# A two-helix minibinder against a krill RGS domain

A phenylalanine was the lone aromatic residue in the site studied here, a patch of helices and loops on an RGS domain-containing protein from the krill Meganyctiphanes norvegica. Nothing was measured in the laboratory: every structure and effect described came from computational prediction.

Target sequence, possibly one domain of the protein: MVSKEQRQKWKSSVSSLLNDPFGLQTFREFLEKRKDEAKVQVVLNCIDFYEECEHHKKLKTVEELSNSGKSIYSTYLEELADKEIPAIGESRNESRKVGEKLENQDLPKKDLETLFNGAQENVCQFISDGGTHQAFCRQLNVGNTSVCTLH

Starting binder, 67 residues: MLIEEAINLFKTLIWLEEIKEKLREQVEKSDDEYAKELRKRIKYLDEFIYREKRKFIKVLEKIEKEQ

Backbone model:
């Protein structure tokens, strides 16, 4: 059972929801019960991206960060990527800039660690604009984990 | 299968346009600072919609070749 404190935290913002591993997984499960809706897959890709970015930040070496970053970029951010998401900053040039930074062998470790922070913020805003967080919040208010309405 | 993929892409495009329309309505009701933020989010949606349309066209081209 989800506590009142957890529900209030998760309802406060998409970022608060996704920064909590329990919250992220609970929201993913909510969405997966509704996977027959095409929009849900886009949001699930955003959640996968967010989770991979959090794992990325915990990597210890430049080599690990570089390899992880290239994988994240090719999976989610590169044009026509398999799980492409709408969170590429402010323009098409931002995606290219991320790709160029990943090819720079002299990029400091700190710059590699924070490479996706802007994209993570944009993903949170997209999920908020798309209405799925609000639908999740409505389900939390009634204590029902199997709500079929996402509109 | 390719037909199901095309249908899902089209449904996604409809949803994205609905989000964009709602943001445009909010722009007209917002002060200058918030309106500026909303226009940036609309721009992000436009870029994503464009790429989803390209995917949709490519799927339709594959369906045509399989006839």
């Amino acid at each position: 059972m989800v506590s009142k404190e957890q529900r209030q935290k998760w309802k406060s913002s998409v970022s608060s929801l996704l920064n909590d591993p329990f919250g992220l997984q609970t929201f993913r499960e909510f969405l997966e019960k509704r996977k027959d809706e095409a929009k849900v897959q886009v949001v699930l890709n955003c959640i996968d991206f967010y989770e991979e970015c959090e794992h990325h930040k915990k990597l210890k070496t430049v080599e690990e960060l570089s390899n992880s970053g290239k994988s994240i970029y090719s999976t989610y951010l590169e044009e026509l990527a398999d799980k492409e998401i709408p969170a590429i900053g402010e323009s098409r040039n931002e995606s290219r800039k991320v790709g160029e930074k990943l090819e720079n062998q002299d990029l400091p470790k700190k710059d590699l660690e924070t490479l996706f922070n802007g994209a993570q913020e944009n993903v949170c805003q997209f999920i908020s604009d798309g209405g799925t967080h609000q639908a999740f919040c409505r389900q939390l208010n009634v204590g029902n984990t199997s709500v079929c309405t996402l509109h | 299968m390719l037909i199901e993929e095309a249908i899902n892409l089209f449904k996604t495009l409809i949803w994205l346009e609905e989000i964009k329309e709602k943001l445009r309505e909010q722009v007209e009701k917002s002060d200058d600072e918030y309106a500026k933020e909303l226009r940036k989010r609309i721009k992000y949606l436009d870029e994503f919609i464009y790429r989803e349309k390209r995917k949709f066209i490519k799927v339709l081209e594959k369906i045509e070749k399989e006839q």

The binder's first helix lay against target Ala38, Val42 and the phenylalanine, Phe126. Its second ran from target Gln125 and Asp129 along the loop spanning Glu79 to Glu90. Each variant was compared with its parent sequence, the best design up to that point. Mutated residues always belong to the binder, and their contact partners to the target.

## 1. K40F and R41Y

In the second helix, Lys40 rested against target Glu90, while Arg41 hydrogen-bonded to Gln125 and formed a salt bridge with Asp129. With both made aromatic, the variant ranked far worse and had no reliable docking. Removing positive charges beside acidic residues was a plausible cause.

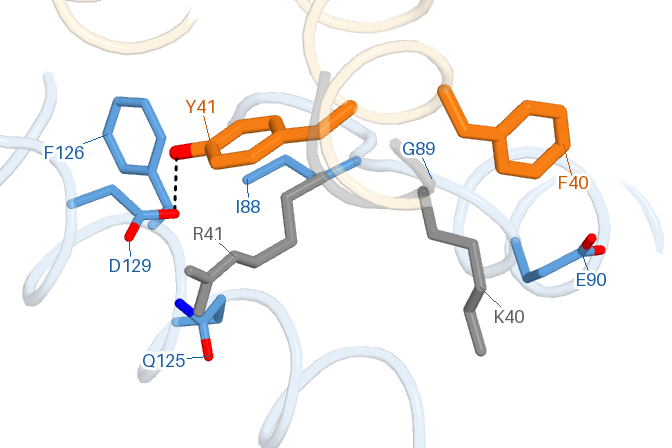
R41Y and K40F near target Glu90, Gln125 and Asp129, with old side chains gray, new ones orange and target residues blue. The close-ups each come from a single predicted structure, whose polar contacts are dashed; a bond that most other predictions lack is treated as absent in the text.

## 2. R41Q and F48Y

Arg41 paired with target Asp129, and Phe48, midway along the second helix, nestled among Val42, Glu84, Ile85 and Pro86. Computed binding fell sharply, leaving the complex uncertain. Glutamine cannot form a salt bridge, and tyrosine brought a hydroxyl to a largely nonpolar patch; either could have been responsible.

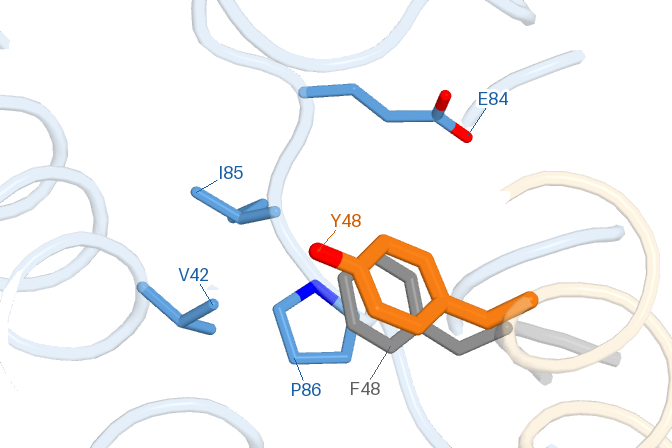
F48Y beside target Val42, Glu84, Ile85 and Pro86.

## 3. K40Y and Y44G

Lys40 touched target Glu90, and Tyr44, one turn along, lay over Gly89 and Glu90. The calculation favored this variant, which became the parent sequence. Tyr40 met Gly89, Gly44 only grazed the target, and binder Arg41 and Arg51 gained contacts with Ile88 and Leu80, respectively. Removing the ring at 44 may have let the helix settle against the loop, though neither mutation was tested alone.

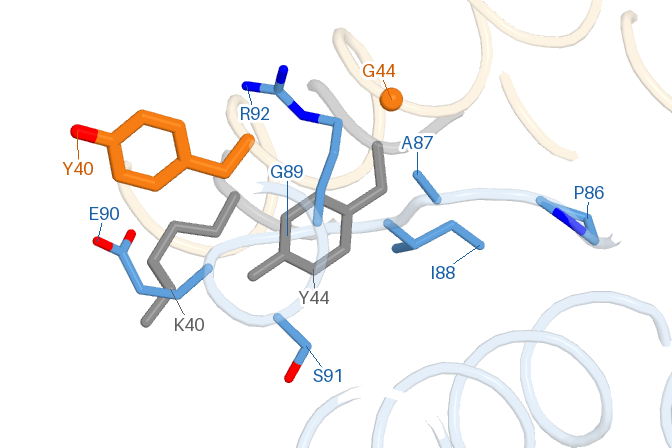
Y44G and K40Y along the target segment from Pro86 to Arg92.

## 4. Y40N and R41Y

Tyr40 lay against target Gly89, and Arg41 engaged Ile88, Gln125 and Asp129. The variant ranked worse. Asn40 still reached Gly89 and Tyr41 hydrogen-bonded to Asp129, but the salt bridge was gone, and binder Leu45 lost Phe126. A neutral hydrogen bond seemed an incomplete substitute for the charge pair.

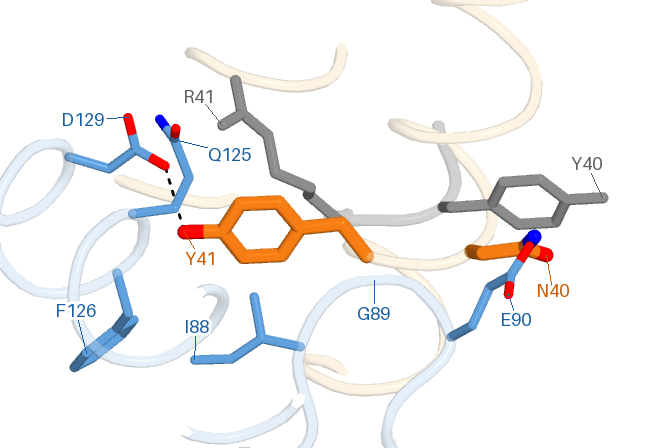
R41Y and Y40N near target Gly89, Gln125 and Asp129.

## 5. W15K and R51K

Trp15, in the first helix, covered target Lys39, Val43 and Phe126 and hydrogen-bonded to the Gly130 backbone. Arg51, in the second, formed a salt bridge with Glu84. The double lysine variant was strongly disfavored, and its placement was uncertain. R51K preserved the charge, so losing the broad indole ring was the likelier cause.

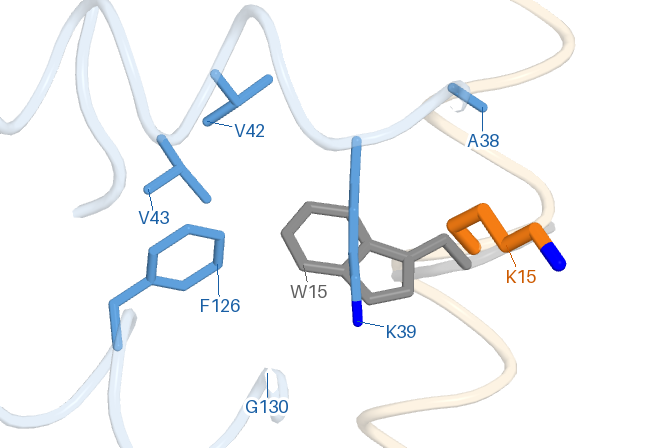
W15K among target Lys39, Val42, Val43, Phe126 and Gly130.

## 6. L16W and R51I

Leu16 leaned on target Phe126 from the first helix, while Arg51 lay against Glu79, Leu80 and Glu84. Computed binding dropped steeply, and no dependable complex emerged. Tryptophan may have crowded Phe126, and isoleucine offered the glutamates no countercharge.

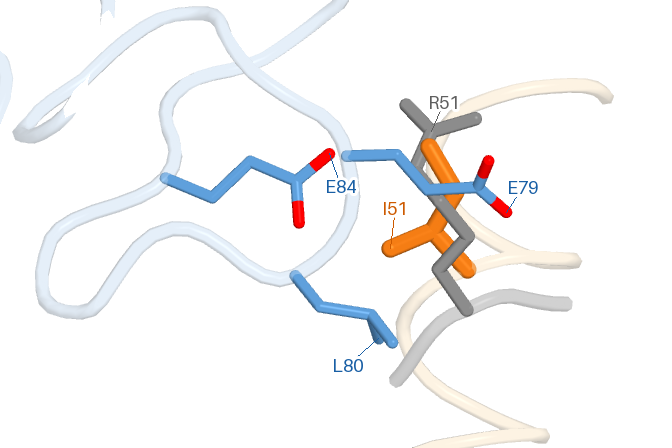
R51I facing target Glu79, Leu80 and Glu84.

## 7. G44A and F48V

Gly44 skimmed target Ala87, Ile88 and Arg92, and Phe48 occupied the patch between Val42 and the loop. This pair ranked much worse. Ala44 made only glancing contact, and Val48 touched Pro86 and Ala87 but not Val42, Glu84 or Ile85. The first helix lost contacts too. Valine was probably too short to span the patch.

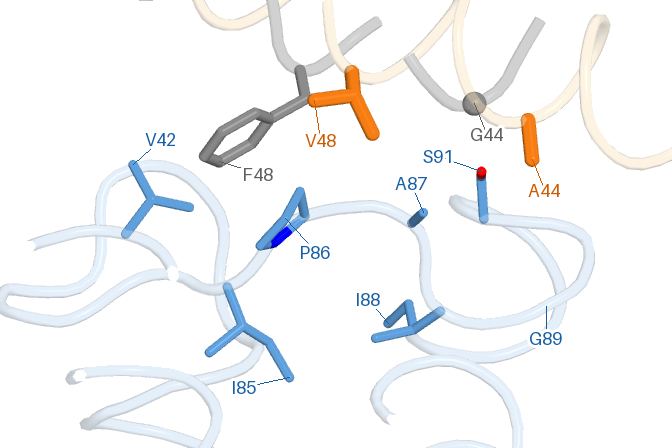
F48V and G44A near target Val42, Ile85, Pro86, Ala87 and Gly89.

## 8. R41Y and G44W

Arg41 linked target Gln125 and Asp129, while Gly44 sat at the loop with no side chain. The calculation heavily disfavored the variant and could not dock it with confidence. R41Y had cost less in variant 4, suggesting that bulk at 44 added to the penalty.

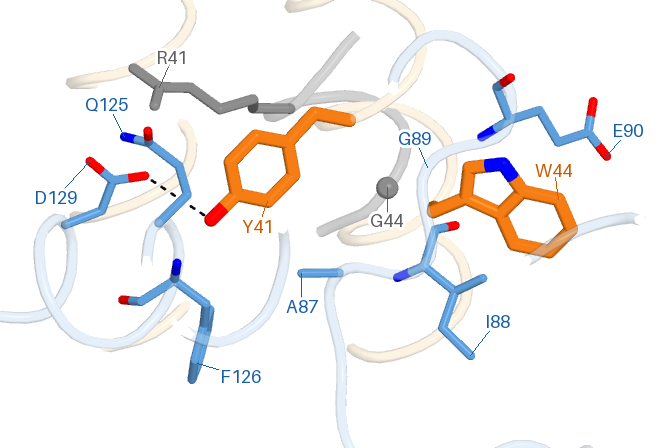
R41Y and G44W near target Ala87, Ile88, Gly89, Gln125 and Asp129.

## 9. K22E and K55R

Lys22, in the first helix, brushed target Asp129. Lys55, late in the second, touched Leu80 and paired with Glu84. Computed binding went up, and both mutations entered the parent sequence. Glu22 had no persistent partner, whereas Arg55 kept the lysine's contacts and added a hydrogen bond to the Ala81 backbone. Arginine's extra hydrogen-bond donors offered a likely explanation, although binder Thr12 and Trp15 lost their hydrogen bonds to the target backbone.

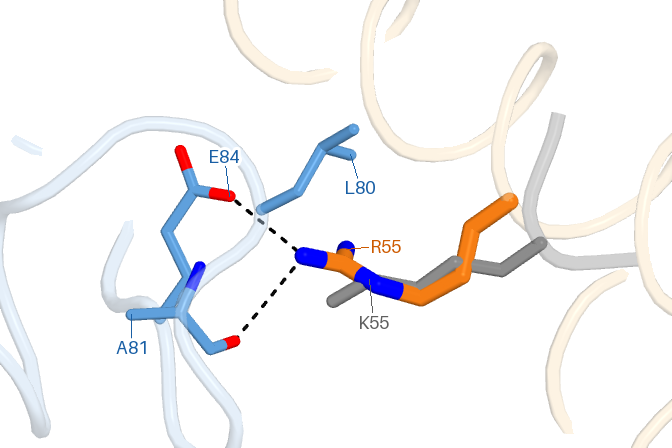
K55R beside target Leu80, Ala81 and Glu84.

## 10. W15E and R55I

Trp15 spread across target Lys39, Val42, Val43, Phe126 and Gly130, and Arg55 held Leu80, Ala81 and Glu84. The variant ranked far below its parent, without a trustworthy pose. The chemistry seemed mismatched at both positions, with a charge on a mostly nonpolar surface and a hydrocarbon beside an acid.

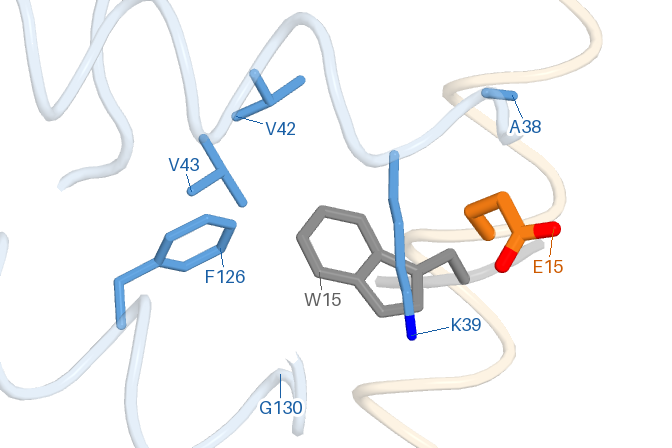
W15E among target Lys39, Val42, Val43, Phe126 and Gly130.

## 11. R41F and R55I

Arg41 and Arg55 formed salt bridges at opposite ends of the interface, with target Asp129 and Glu84. Replacing both sent computed binding far down and left the docking unresolved. Neither new side chain could supply a charge or hydrogen bond, which probably explained the loss.

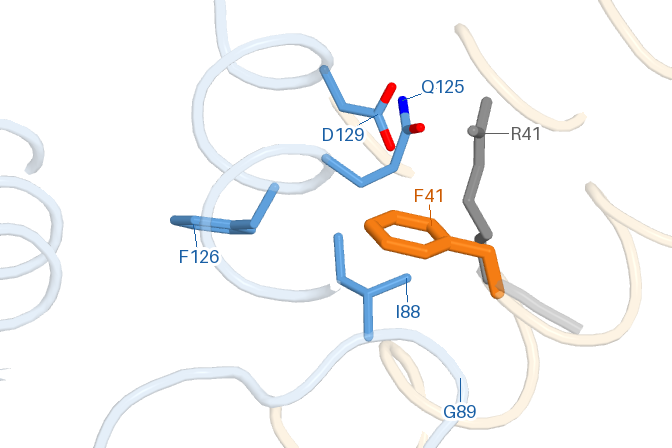
R41F, overlaid on the earlier design's pose, near target Ile88, Gln125 and Asp129.

## 12. L23F and E37K

Leu23, in the first helix, and Glu37, in the second, made marginal contact with target Asp129 and Gln125, respectively. The variant was strongly disfavored. Phe23 pressed on Asp129 and Lys37 reached Glu90, but binder Ile19 lost Asp129, Leu45 lost Phe126, and Arg41 lost its hydrogen bond to Gln125. New contacts at the rim apparently displaced more useful ones.

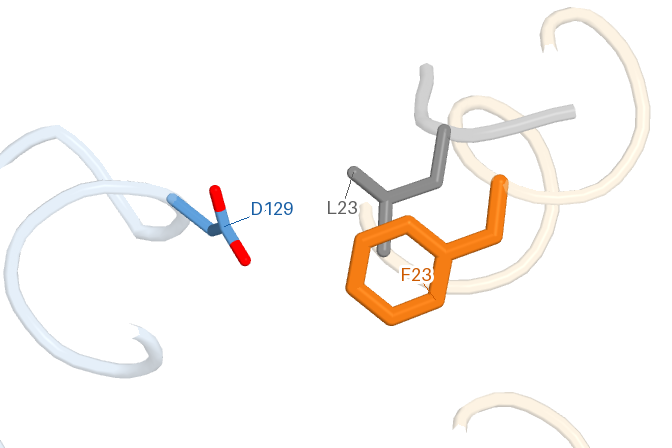
L23F next to target Asp129.

## 13. Y40D and R54Y

Tyr40 rested on target Gly89, and Arg54, late in the second helix, scarcely reached Leu80. This variant ranked better and became the parent sequence. Asp40 kept Gly89 and hydrogen-bonded through its own backbone to Arg92, while Tyr54 lay against Leu80. Binder Trp15 regained its bond to Gly130, and Lys43 now touched Arg92. An acid near arginine and a ring on leucine were both plausible gains, but their effects could not be separated.

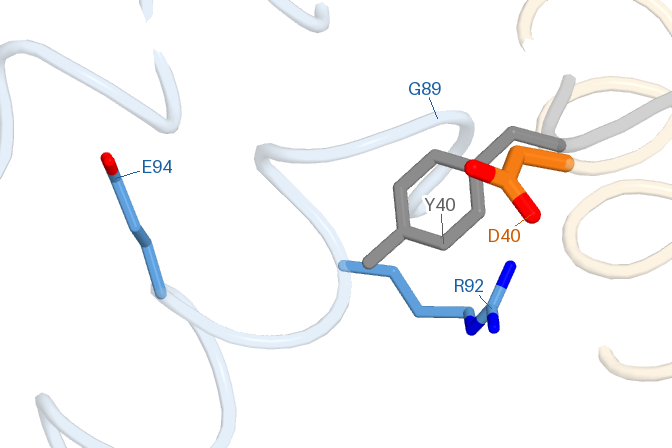
Y40D near target Gly89, Arg92 and Glu94.

## 14. K43E and E47G

Two second-helix residues flanked target Arg92: Lys43 brought a like charge close to it, and Glu47 formed a salt bridge. Computed binding was essentially unchanged, and the parent was retained. Glu43 took over the salt bridge as Gly47 lost contact. Arg92 seemed to accept an acid from either turn, though glycine's poor helix propensity may have offset the relief of repulsion.

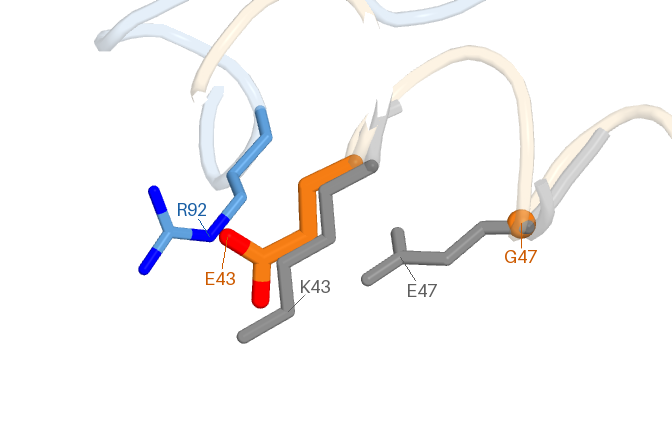
K43E and E47G around target Arg92.

## 15. L16I and L45V

Leu16 and Leu45 converged on target Phe126 from separate helices, with Leu45 also meeting Ile88. The variant ranked much worse. Ile16 lost steady contact and Val45 merely grazed Ile88, although binder Ile19 now touched Phe126. Side chains branched close to the backbone apparently lacked leucine's reach.

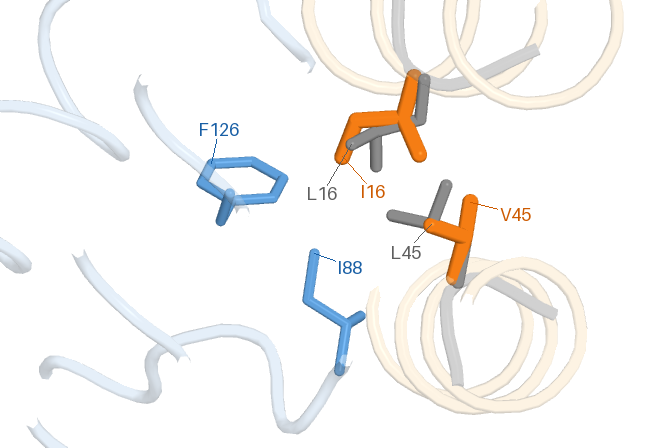
L45V and L16I near target Ile88 and Phe126.

## 16. K11M and F48V

Lys11 touched target Ala38 from the first helix, and Phe48 lay among Val42, Glu84, Ile85 and Pro86. Computed binding fell a long way, and no convincing pose was found. Together with variant 7, this pointed to the missing ring, although F48V was never tested alone.

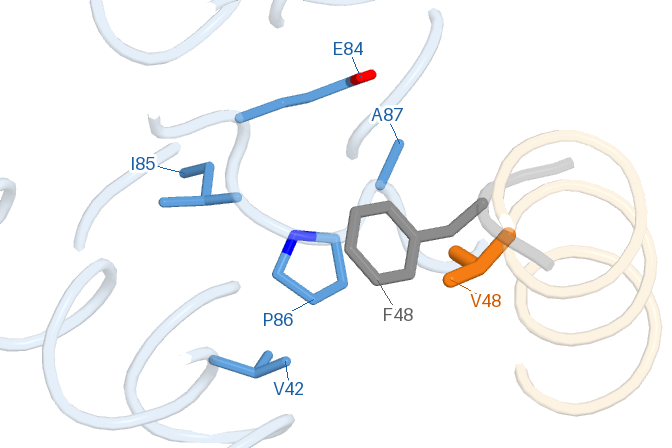
F48V beside target Val42, Glu84, Ile85 and Pro86.

## 17. K11F and L45T

Lys11 met target Ala38, while Leu45 bridged Ile88 and Phe126. The calculation disfavored the pair. Phe11 preserved the Ala38 contact, but Thr45, like valine before it, lost Phe126 and only brushed Ile88. Short reach was again the likely fault. The contacts did not explain why the penalty was milder than in variant 15, though Leu16 was intact here.

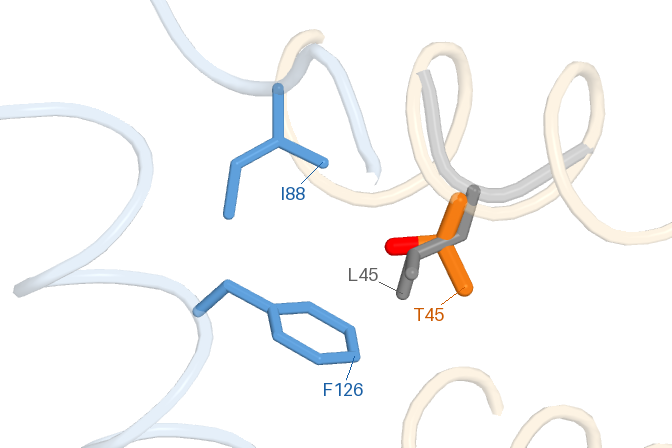
L45T near target Ile88 and Phe126.

## 18. D40S and E52P

Asp40 engaged target Gly89 and Arg92, whereas Glu52, within the second helix, hardly touched Val42. The variant ranked far worse. Ser40 lost the Arg92 bond, Pro52 had no stable partner, and binder Leu45 slipped off Ile88. Proline lacks the backbone NH that a helix needs, so distortion may have compounded the loss at 40.

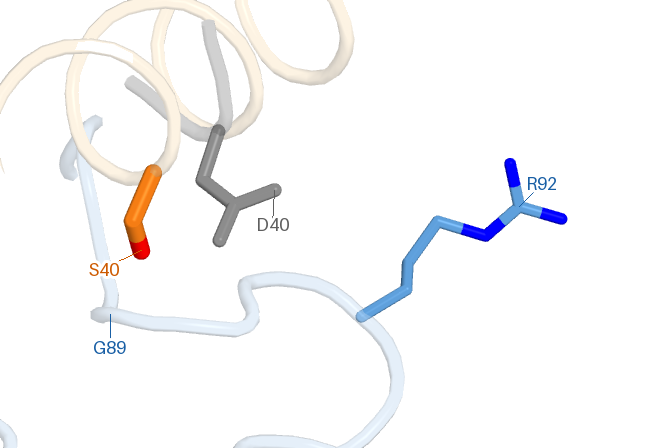
D40S near target Gly89 and Arg92.

## 19. F48M and R55E

Phe48 sat between target Val42 and the loop, and Arg55 bonded to Ala81 and Glu84. Computed binding plunged, with no well-defined complex. Glu55 would be expected to repel Glu84, and flexible methionine may have replaced the flat ring poorly.

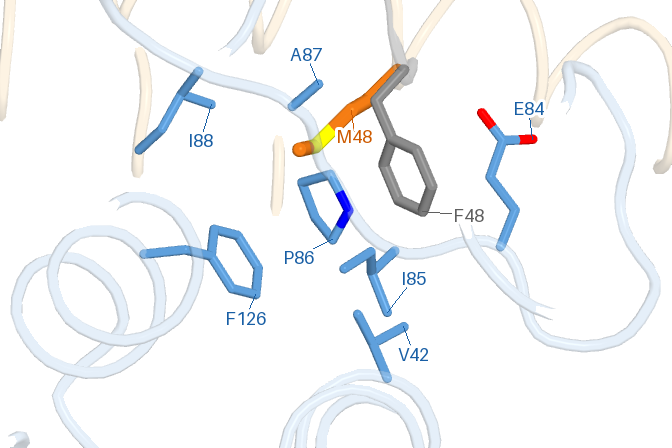
F48M, overlaid on the earlier design's pose, near target Val42, Glu84, Ile85 and Pro86.

## What the target asked of a binder

Variant 13 was the best design overall. It carried K22E, K40D, Y44G, R54Y and K55R, ranked far better than the starting binder, and had a confidently predicted interface.

Final sequence: MLIEEAINLFKTLIWLEEIKEELREQVEKSDDEYAKELRDRIKGLDEFIYREKYRFIKVLEKIEKEQ

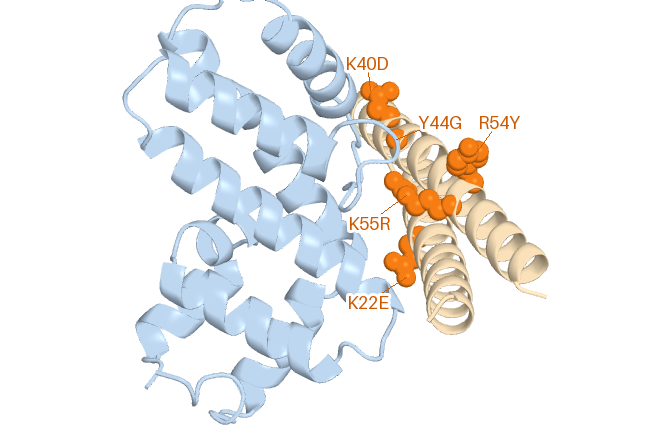
The final complex, with the target pale blue, the binder pale orange and side chains that differ from the start as orange spheres.

Because mutations came in pairs, each positional preference remained an inference. The predictions favored a nonpolar core: binder Trp15 over target Val42, Val43 and Phe126, leucines at 16 and 45 long enough to reach Phe126, and Phe48 between Val42 and the loop. Glycine at 44 appeared to leave that loop room.

Around the core, they favored complementary charges: binder Arg41 for target Gln125 and Asp129, Arg51 and Arg55 for the acidic Glu79 to Glu84 stretch, and an acid at 43 or 47 for Arg92. Binder Asp40 near Arg92 and Tyr54 on Leu80 were favored together.

The calculation disfavored variants that shortened or charged the core side chains, removed the arginines, added bulk at 16, 23 or 44, or placed proline within the second helix.